# Reading an antibody interface with phage late control gene D protein

The starting design is an antibody Fv set against the strands, loops and nearby helices of phage late control gene D protein (GPD) from Rhodanobacteraceae. All structures here are predicted, and all shifts in binding are computed from them rather than measured.

Target sequence, possibly a single domain: MRVQLEDDTVRVRIDEDELTELLQDVALLGSTSFGMAFTMRYAIDATDADACTLSGTAHEWRMEVPRGALRELQAKLPSKDGLTFDIPGRDTVATTVRFDVDVKDSLRRRRA

Starting design: VH: QITLKESGPTLVKPTQTLTLTCTVSGFSLTLGLVHWIRQPPGKALEWLGVIWSSGYTKYNAAFMSRLTITKDNSKNQVVLTMNNMDPVDTATYYCARETLGYGVIDYWGQGTLVTVSS VL: DIQMTQSPSSLSASVGDRVTITCKASQDIRNLLAWYQQKPGKAPKLLIYDASTRETGVPDRFSGSGYGTDFTFTISSLQPEDIATYFCQQYLRRRATFGQGTKLEIK

Here is the predicted structure of the unmutated complex.
Amino acid sequence: MRVQLEDDTVRVRIDEDELTELLQDVALLGSTSFGMAFTMRYAIDATDADACTLSGTAHEWRMEVPRGALRELQAKLPSKDGLTFDIPGRDTVATTVRFDVDVKDSLRRRRA
Amino acid sequence: QITLKESGPTLVKPTQTLTLTCTVSGFSLTLGLVHWIRQPPGKALEWLGVIWSSGYTKYNAAFMSRLTITKDNSKNQVVLTMNNMDPVDTATYYCARETLGYGVIDYWGQGTLVTVSS
Amino acid sequence: DIQMTQSPSSLSASVGDRVTITCKASQDIRNLLAWYQQKPGKAPKLLIYDASTRETGVPDRFSGSGYGTDFTFTISSLQPEDIATYFCQQYLRRRATFGQGTKLEIK
Repeated sequence: MRVQLEDDTVRVRIDEDELTELLQDVALLGSTSFGMAFTMRYAIDATDADACTLSGTAHEWRMEVPRGALRELQAKLPSKDGLTFDIPGRDTVATTVRFDVDVKDSLRRRRA
Repeated sequence: QITLKESGPTLVKPTQTLTLTCTVSGFSLTLGLVHWIRQPPGKALEWLGVIWSSGYTKYNAAFMSRLTITKDNSKNQVVLTMNNMDPVDTATYYCARETLGYGVIDYWGQGTLVTVSS
Repeated sequence: DIQMTQSPSSLSASVGDRVTITCKASQDIRNLLAWYQQKPGKAPKLLIYDASTRETGVPDRFSGSGYGTDFTFTISSLQPEDIATYFCQQYLRRRATFGQGTKLEIK
């Protein structure tokens, strides 16, 4: 699992095994060390909700992704297209979540 | 000082509805998940359900027809409601916190014994 | 469901002894296993998570190991205050499942 932070955009990229785990109610767990400053811990769940949510703090957070959207994504693989969600911010700035499956991994699997 | 405390009736008659309240302190319900878990006398712990920070819930399939978990973030309360109680539901009931990023239950309440008898 | 089989169900040992408790999962749970200590009338206390990581403030005599399906919890030198029931829990799946527990007593 890869997480990229770019301004108010959070990009999550997973492989097909990780997508299968999410759809089988296995959380994806991540940990990123920022040197000696802090360690960021995070989890991604699939839920039956209709909306993507992001909760927590800068050091520890959890993202909930609609299972229905993840199933639609799985059905169209391989694809460059991912999921896009807008999460409302407190002070007028929405957070954009982009969630996709690595297209190179999907192509490699089909050739093996 | 993270704490969870279960409160509610200790005796319930068969067919009645059980309502238990978990009061949390030292963390916000927007920053953790809360589980309900029970232990019948002499038996293993049994997971009942969980409520996410968002309010999304998931229940043990064996109980989902009669189990509801709700919360009030401003009151620091998570409420378990279980309909149609039966003597086999006699157990110690716990609430417990799961962290957002670790996925593990790290703090438990002391538990409350609920006896279901005529 | 992931079934957790814990052994032994009870154990009697002397102060200073090495104590070993095992849990076996019915399917691969990677390292997503926790060990808890519960003293009579008290809340369960997290000792070990991720199969081998000690929780903050847990004495070094407590340790865990394993990956996949077979897990071991060890007390290297038993102390009088370690009298408790110990149990494992898998957290790979959202439906948490628990070992039946091991009641530890001092001879």

Numbering runs sequentially along each chain and follows no antibody scheme.

The third heavy-chain loop lies along target E60, W61 and R62, making backbone hydrogen bonds, while heavy-chain E98 forms a salt bridge with R62. The first heavy-chain loop touches target G56 and R62, and the second meets D45, T47, D48 and E64. The light chain covers a patch between target E21 and L29 and also reaches D45. This design is the first running best.

## 1. Heavy-chain Y102F

What happens when Y102F removes a hydroxyl from the third heavy-chain loop?

Result: Predicted affinity falls sharply, and the starting design stays. The tyrosine rests against target R41 and E60, whereas the candidate cannot be placed reliably on the target. Phenylalanine keeps the ring, so the contacts do not explain a loss this large.

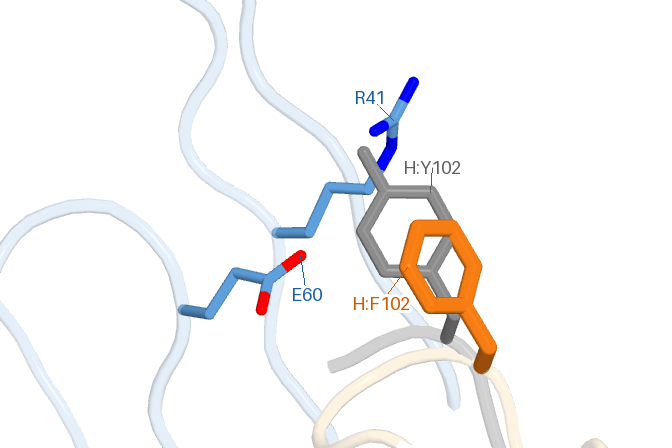
Heavy-chain Y102F beside target R41 and E60, with the old side chain gray, the new one orange and target residues blue. Each close-up shows one of several predicted models, with close polar atoms joined by dashes; the text goes by what most predictions agree on, which may be fewer bonds.

## 2. Light-chain R30Y

How does R30Y, an aromatic ring in place of a charge, affect the first light-chain loop?

Result: The candidate is far inferior by the score and is dropped. Arginine forms a salt bridge with E21 on a target helix; with tyrosine, the binding arrangement becomes uncertain. The charge pair plausibly helps position the light chain.

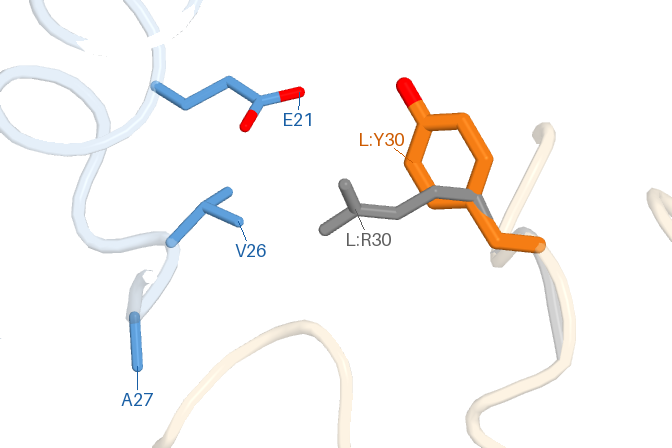
Light-chain R30Y, overlaid on the earlier design's pose, with target E21, V26 and A27.

## 3. Heavy-chain T99P

What follows when T99P puts proline into the third heavy-chain loop?

Result: Predicted affinity rises greatly, and this becomes the running best. Proline keeps threonine's backbone hydrogen bond to target R62. Nearby, heavy-chain L100 gains contact with target S55, and heavy-chain Y102 gains a backbone hydrogen bond to R62. Because proline restricts backbone rotation, it may hold the loop in a shape that suits the target strand.

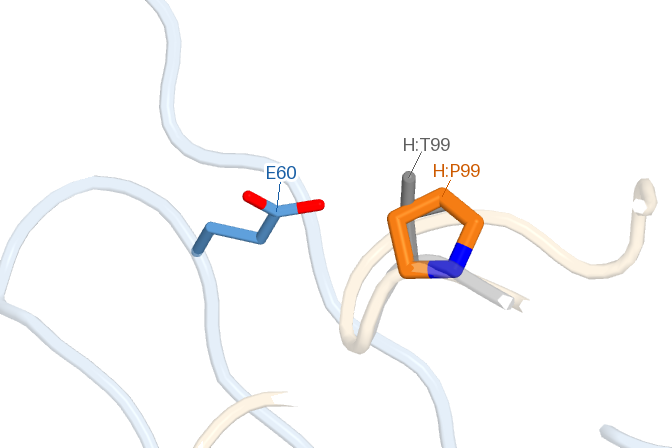
Heavy-chain T99P near target E60.

## 4. Light-chain L32Y

What does the larger side chain of L32Y do in the first light-chain loop?

Result: The score is essentially level, so leucine stays. In the running best it only grazes target L29, while tyrosine settles against that residue. A fuller contact need not bring a predicted gain.

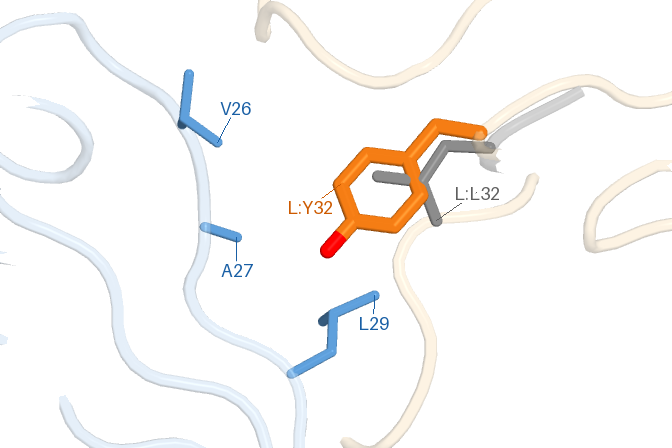
Light-chain L32Y with target V26, A27 and L29.

## 5. Heavy-chain P99H

How does the design fare when P99H exchanges the new proline for histidine?

Result: Predicted affinity falls steeply, and proline is retained. Histidine keeps the backbone bond to target R62 and adds contact with E60. However, heavy-chain L100 loses target S55 and W61, and heavy-chain G101 loses its backbone bond to E60. This supports the inference that position 99 acts through loop shape.

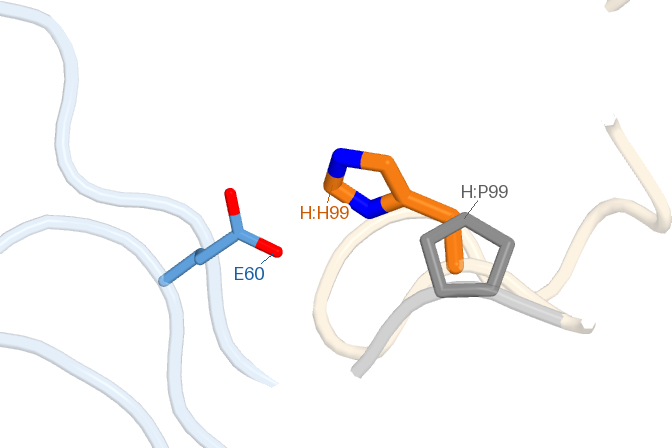
Heavy-chain P99H beside target E60.

## 6. Light-chain L92E

What is the effect of L92E, which brings an acid into the third light-chain loop?

Result: By the score this is far inferior, and leucine remains. Leucine lies against target V26, whereas glutamate only brushes D25, V26 and A27. A carboxylate is probably a poor partner for a nonpolar valine with an acidic neighbor.

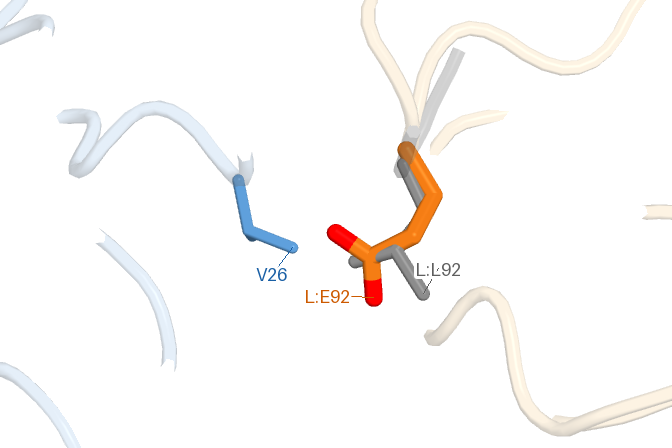
Light-chain L92E beside target V26.

## 7. Heavy-chain K58D

How does the charge reversal K58D play out in the second heavy-chain loop?

Result: Predicted affinity is about unchanged, and lysine stays. Lysine pairs with target D25 but sits near the positive R67; aspartate gives up both and faces a like charge in D25. Elsewhere, heavy-chain L31 and L100 gain contacts, while light-chain R94 loses its salt bridge to target D45. The gains and losses may roughly cancel.

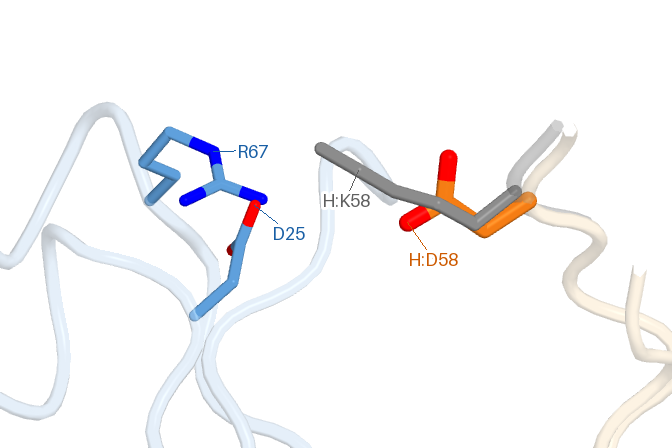
Heavy-chain K58D with target D25 and R67.

## 8. Heavy-chain S53A/Y102Q and light-chain A96R

What comes of combining heavy-chain S53A/Y102Q with light-chain A96R?

Result: The candidate is superior by the score, and all three changes enter the running best. Heavy-chain Q102 keeps tyrosine's contact with target R41 and backbone bond to R62, but loses the R41 hydrogen bond and E60 contact. Heavy-chain position 53 only skims the target before and after, and light-chain position 96 never engages it steadily.

Meanwhile, heavy-chain L31 and L100 gain contact with target T57 and E60 respectively, and heavy-chain K58 switches its salt bridge from target D25 to D48. The benefit may be indirect, and no single change can be credited.

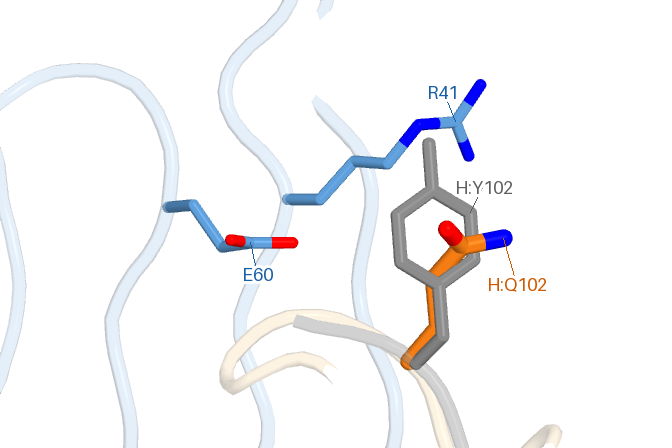
Heavy-chain Y102Q with target R41 and E60.

## 9. Heavy-chain L33E/W52N/G101I

What happens when L33E/W52N/G101I alters all three heavy-chain loops?

Result: Predicted affinity falls a long way, and none of the changes is kept. E33 replaces leucine's contact with target R62 by a salt bridge, but lies near the acidic E64. N52 hydrogen-bonds to target E64 and gives up tryptophan's hold on D45. I101 trades glycine's backbone bond to target E60 for contact with R41, Y42, E60 and W61. Heavy-chain E98 and P99 lose their bonds to R62, suggesting a disturbed central loop, though the blame cannot be apportioned.

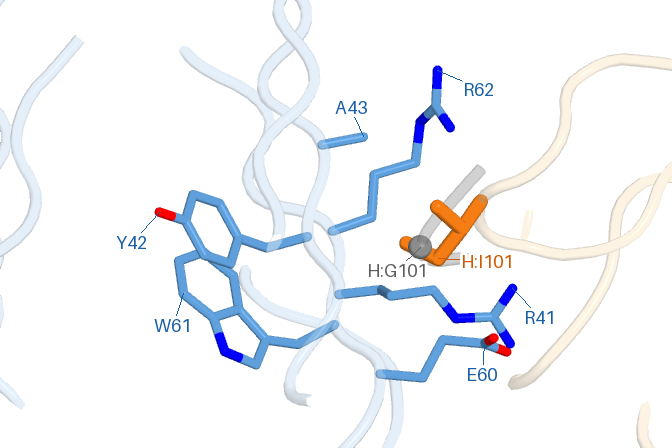
Heavy-chain G101I among target R41, Y42, A43, E60, W61 and R62.

## 10. Heavy-chain L33E

What does L33E do on its own?

Result: It is inferior by the score, so leucine stays. Glutamate again forms a salt bridge with target R62, but heavy-chain W52 loses its hydrogen bond to target D45, and heavy-chain Y56 loses interactions with D48. Leucine's nonpolar cover over the arginine seems to suit this spot better than another charge partner.

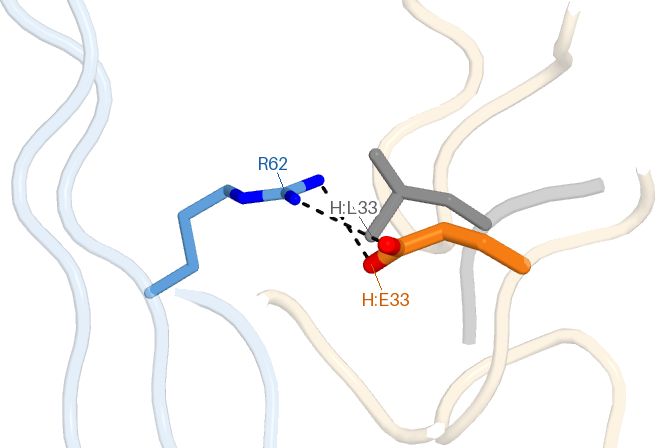
Heavy-chain L33E beside target R62.

## 11. Light-chain L32Y

How does L32Y fare in the present running best?

Result: Predicted affinity hardly moves, and the change is left out. Tyrosine once more turns a glancing touch on target L29 into a firmer one, which suggests that this contact contributes little.

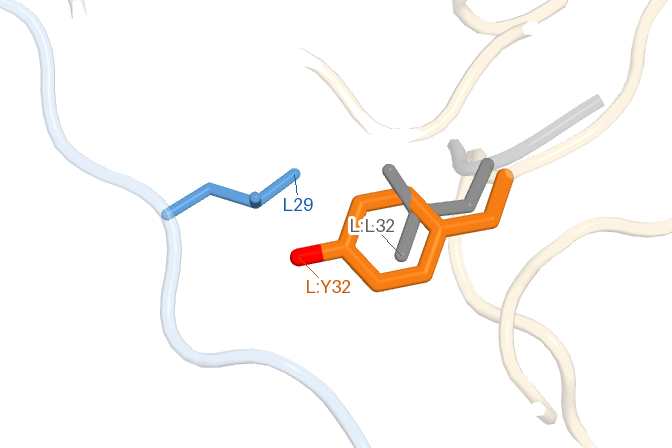
Light-chain L32Y beside target L29.

## 12. Heavy-chain L33G

What follows when L33G removes this side chain altogether?

Result: The candidate is far inferior by the score and is set aside. Glycine loses leucine's contact with target R62. Heavy-chain W52 now touches R62, but its hydrogen bond to D45 disappears, as do those from heavy-chain Y56 to target D48. Together with L33E, this suggests that leucine both covers R62 and supports the neighboring loop.

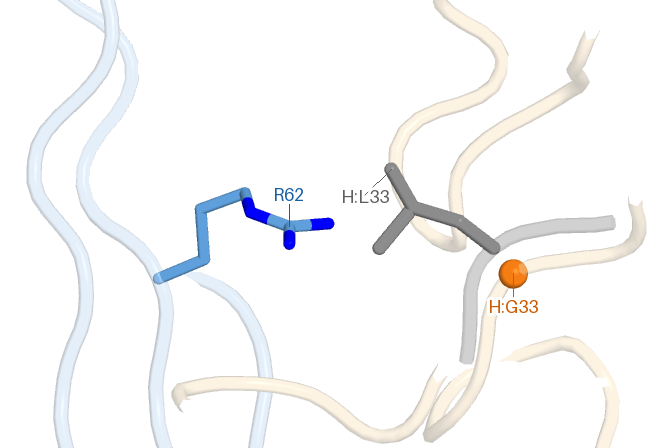
Heavy-chain L33G near target R62.

## 13. Heavy-chain G101N

How does G101N, which adds a polar side chain, affect the third heavy-chain loop?

Result: Predicted affinity falls heavily, and glycine remains. Asparagine touches target R41 and E60, but the backbone bond to E60 passes from position 101 to heavy-chain L100, and heavy-chain Q102 loses contact with R41. A side chain here may crowd the loop, a reading that also fits the candidate containing G101I.

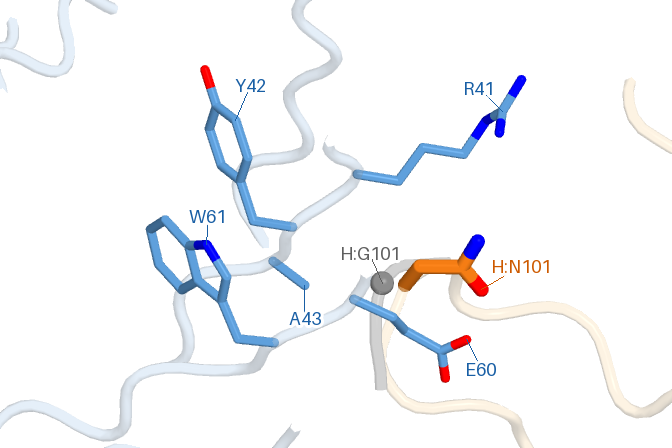
Heavy-chain G101N among target R41, Y42, A43, E60 and W61.

## 14. Heavy-chain Q102F

What happens when Q102F returns an aromatic ring to this position?

Result: The two designs are comparable by the score, so glutamine stays. Both residues lean on target R41 and make a backbone bond to R62. Phenylalanine is very costly in candidate 1, so its effect apparently depends on the surrounding sequence.

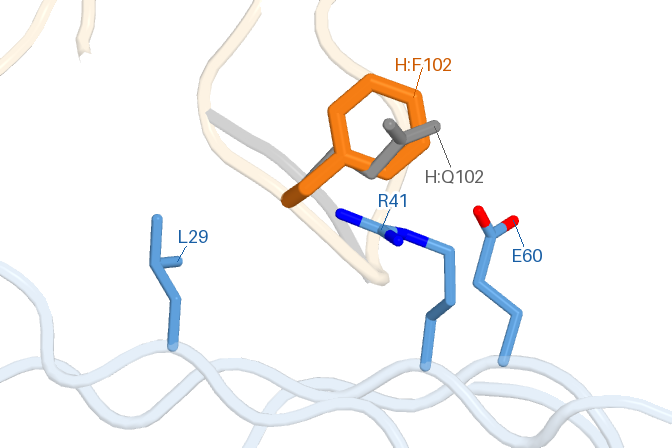
Heavy-chain Q102F with target L29, R41 and E60.

## 15. Heavy-chain W52H

What does the smaller ring of W52H do in the second heavy-chain loop?

Result: Predicted affinity holds roughly steady, and tryptophan is kept. Tryptophan touches target D45 and E64 and hydrogen-bonds to D45, while histidine directs both its contact and its bond to E64. Heavy-chain S54 gains contact with target T53, and heavy-chain Y56 and G101 lose some hydrogen bonding. Either ring seems a workable donor for this acidic patch.

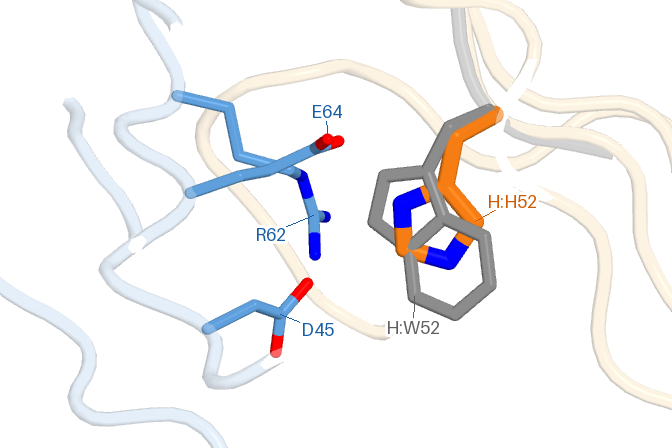
Heavy-chain W52H with target D45, R62 and E64.

## 16. Light-chain L92K

How does the third light-chain loop respond to the positive charge of L92K?

Result: The score is much the same, and leucine stays. Lysine preserves the contact with target V26, probably through its long hydrocarbon stem. Compared with L92E, this suggests that a charged residue is tolerable if it still covers V26 and puts no acid near D25.

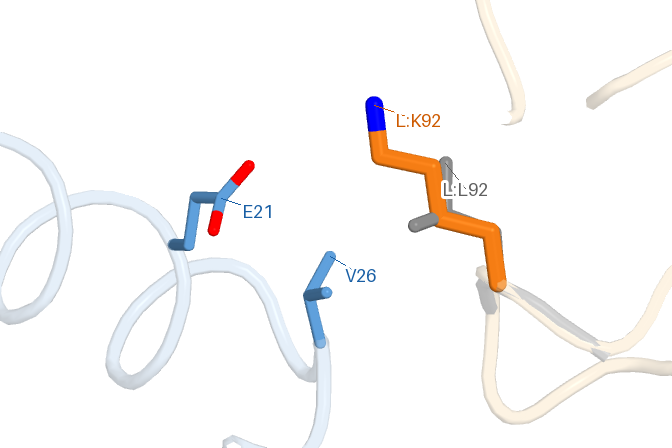
Light-chain L92K with target E21 and V26.

## 17. Heavy-chain L31P/K58V and light-chain R30Y

What comes of combining heavy-chain L31P/K58V with light-chain R30Y?

Result: Predicted affinity falls sharply, and the running best stands. Beforehand, heavy-chain L31 touches target G56 and T57, heavy-chain K58 pairs with D48, and light-chain R30 pairs with E21. The candidate has no dependable placement from which to read new contacts. R30Y is damaging alone in candidate 2 and may suffice here, but the other changes are not isolated.

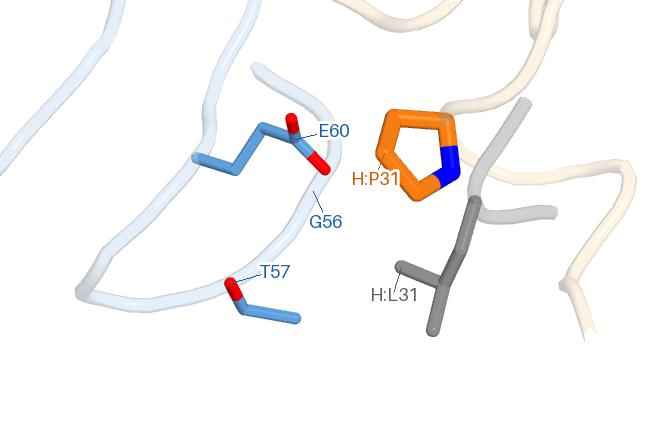
Heavy-chain L31P with target G56, T57 and E60.

## 18. Heavy-chain Y56V

What is the effect of Y56V, which puts a small branched side chain in the second heavy-chain loop?

Result: Predicted affinity rises, and the change is carried forward. Tyrosine touches target T47 and D48 and hydrogen-bonds to D48; valine nestles against T47 and A49 instead. Heavy-chain W52 also gains T47, and heavy-chain K58 adds a salt bridge to target D25. A compact nonpolar fit, with these neighboring adjustments, appears to outweigh the lost hydrogen bonds.

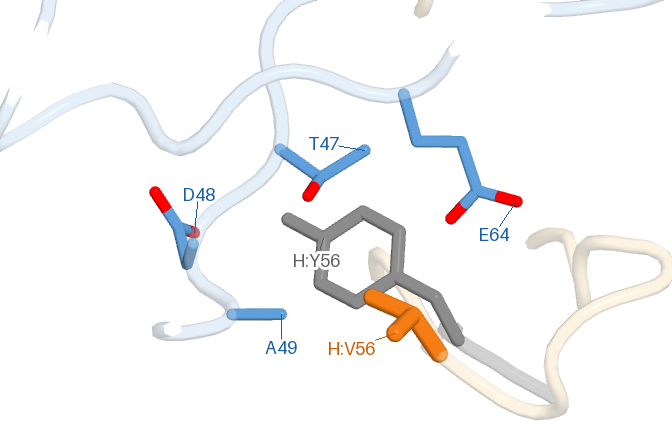
Heavy-chain Y56V with target T47, D48, A49 and E64.

## What this target wants from a binder

The best design overall carries heavy-chain S53A/Y56V/T99P/Y102Q and light-chain A96R. It is far superior to the start by the score, and its interface is predicted with confidence.

Final design: VH: QITLKESGPTLVKPTQTLTLTCTVSGFSLTLGLVHWIRQPPGKALEWLGVIWASGVTKYNAAFMSRLTITKDNSKNQVVLTMNNMDPVDTATYYCAREPLGQGVIDYWGQGTLVTVSS VL: DIQMTQSPSSLSASVGDRVTITCKASQDIRNLLAWYQQKPGKAPKLLIYDASTRETGVPDRFSGSGYGTDFTFTISSLQPEDIATYFCQQYLRRRRTFGQGTKLEIK

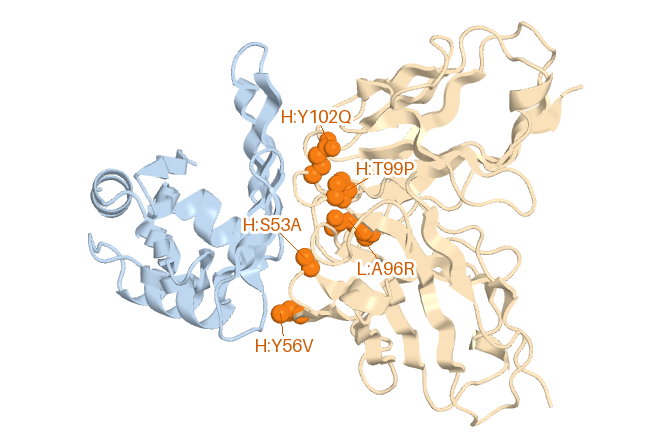
The final complex, with the target pale blue, the binder pale orange and side chains that differ from the start as orange spheres.

The predictions favor a third heavy-chain loop whose backbone fits the target strand from E60 to R62, with proline at 99 and glycine at 101. Between them, L100 spreads across that strand. Target R62 takes a salt bridge from heavy-chain E98 and prefers leucine at heavy-chain 33. In the second heavy-chain loop, compact valine is favored at 56, and either tryptophan or histidine serves at 52.

On the light chain, the predictions favor arginine at 30, opposite target E21, and enough hydrocarbon at 92 to cover target V26. Light-chain 32 and heavy-chain 58 tolerate the single changes tried, while the tolerance of heavy-chain 102 depends on its surroundings.

The predictions argue against histidine at heavy-chain 99, added bulk at heavy-chain 101, an acid or a gap at heavy-chain 33, tyrosine at light-chain 30 and an acid at light-chain 92. A new contact or salt bridge can accompany a fall in predicted affinity, so each change is best judged together with what its neighbors gain or lose.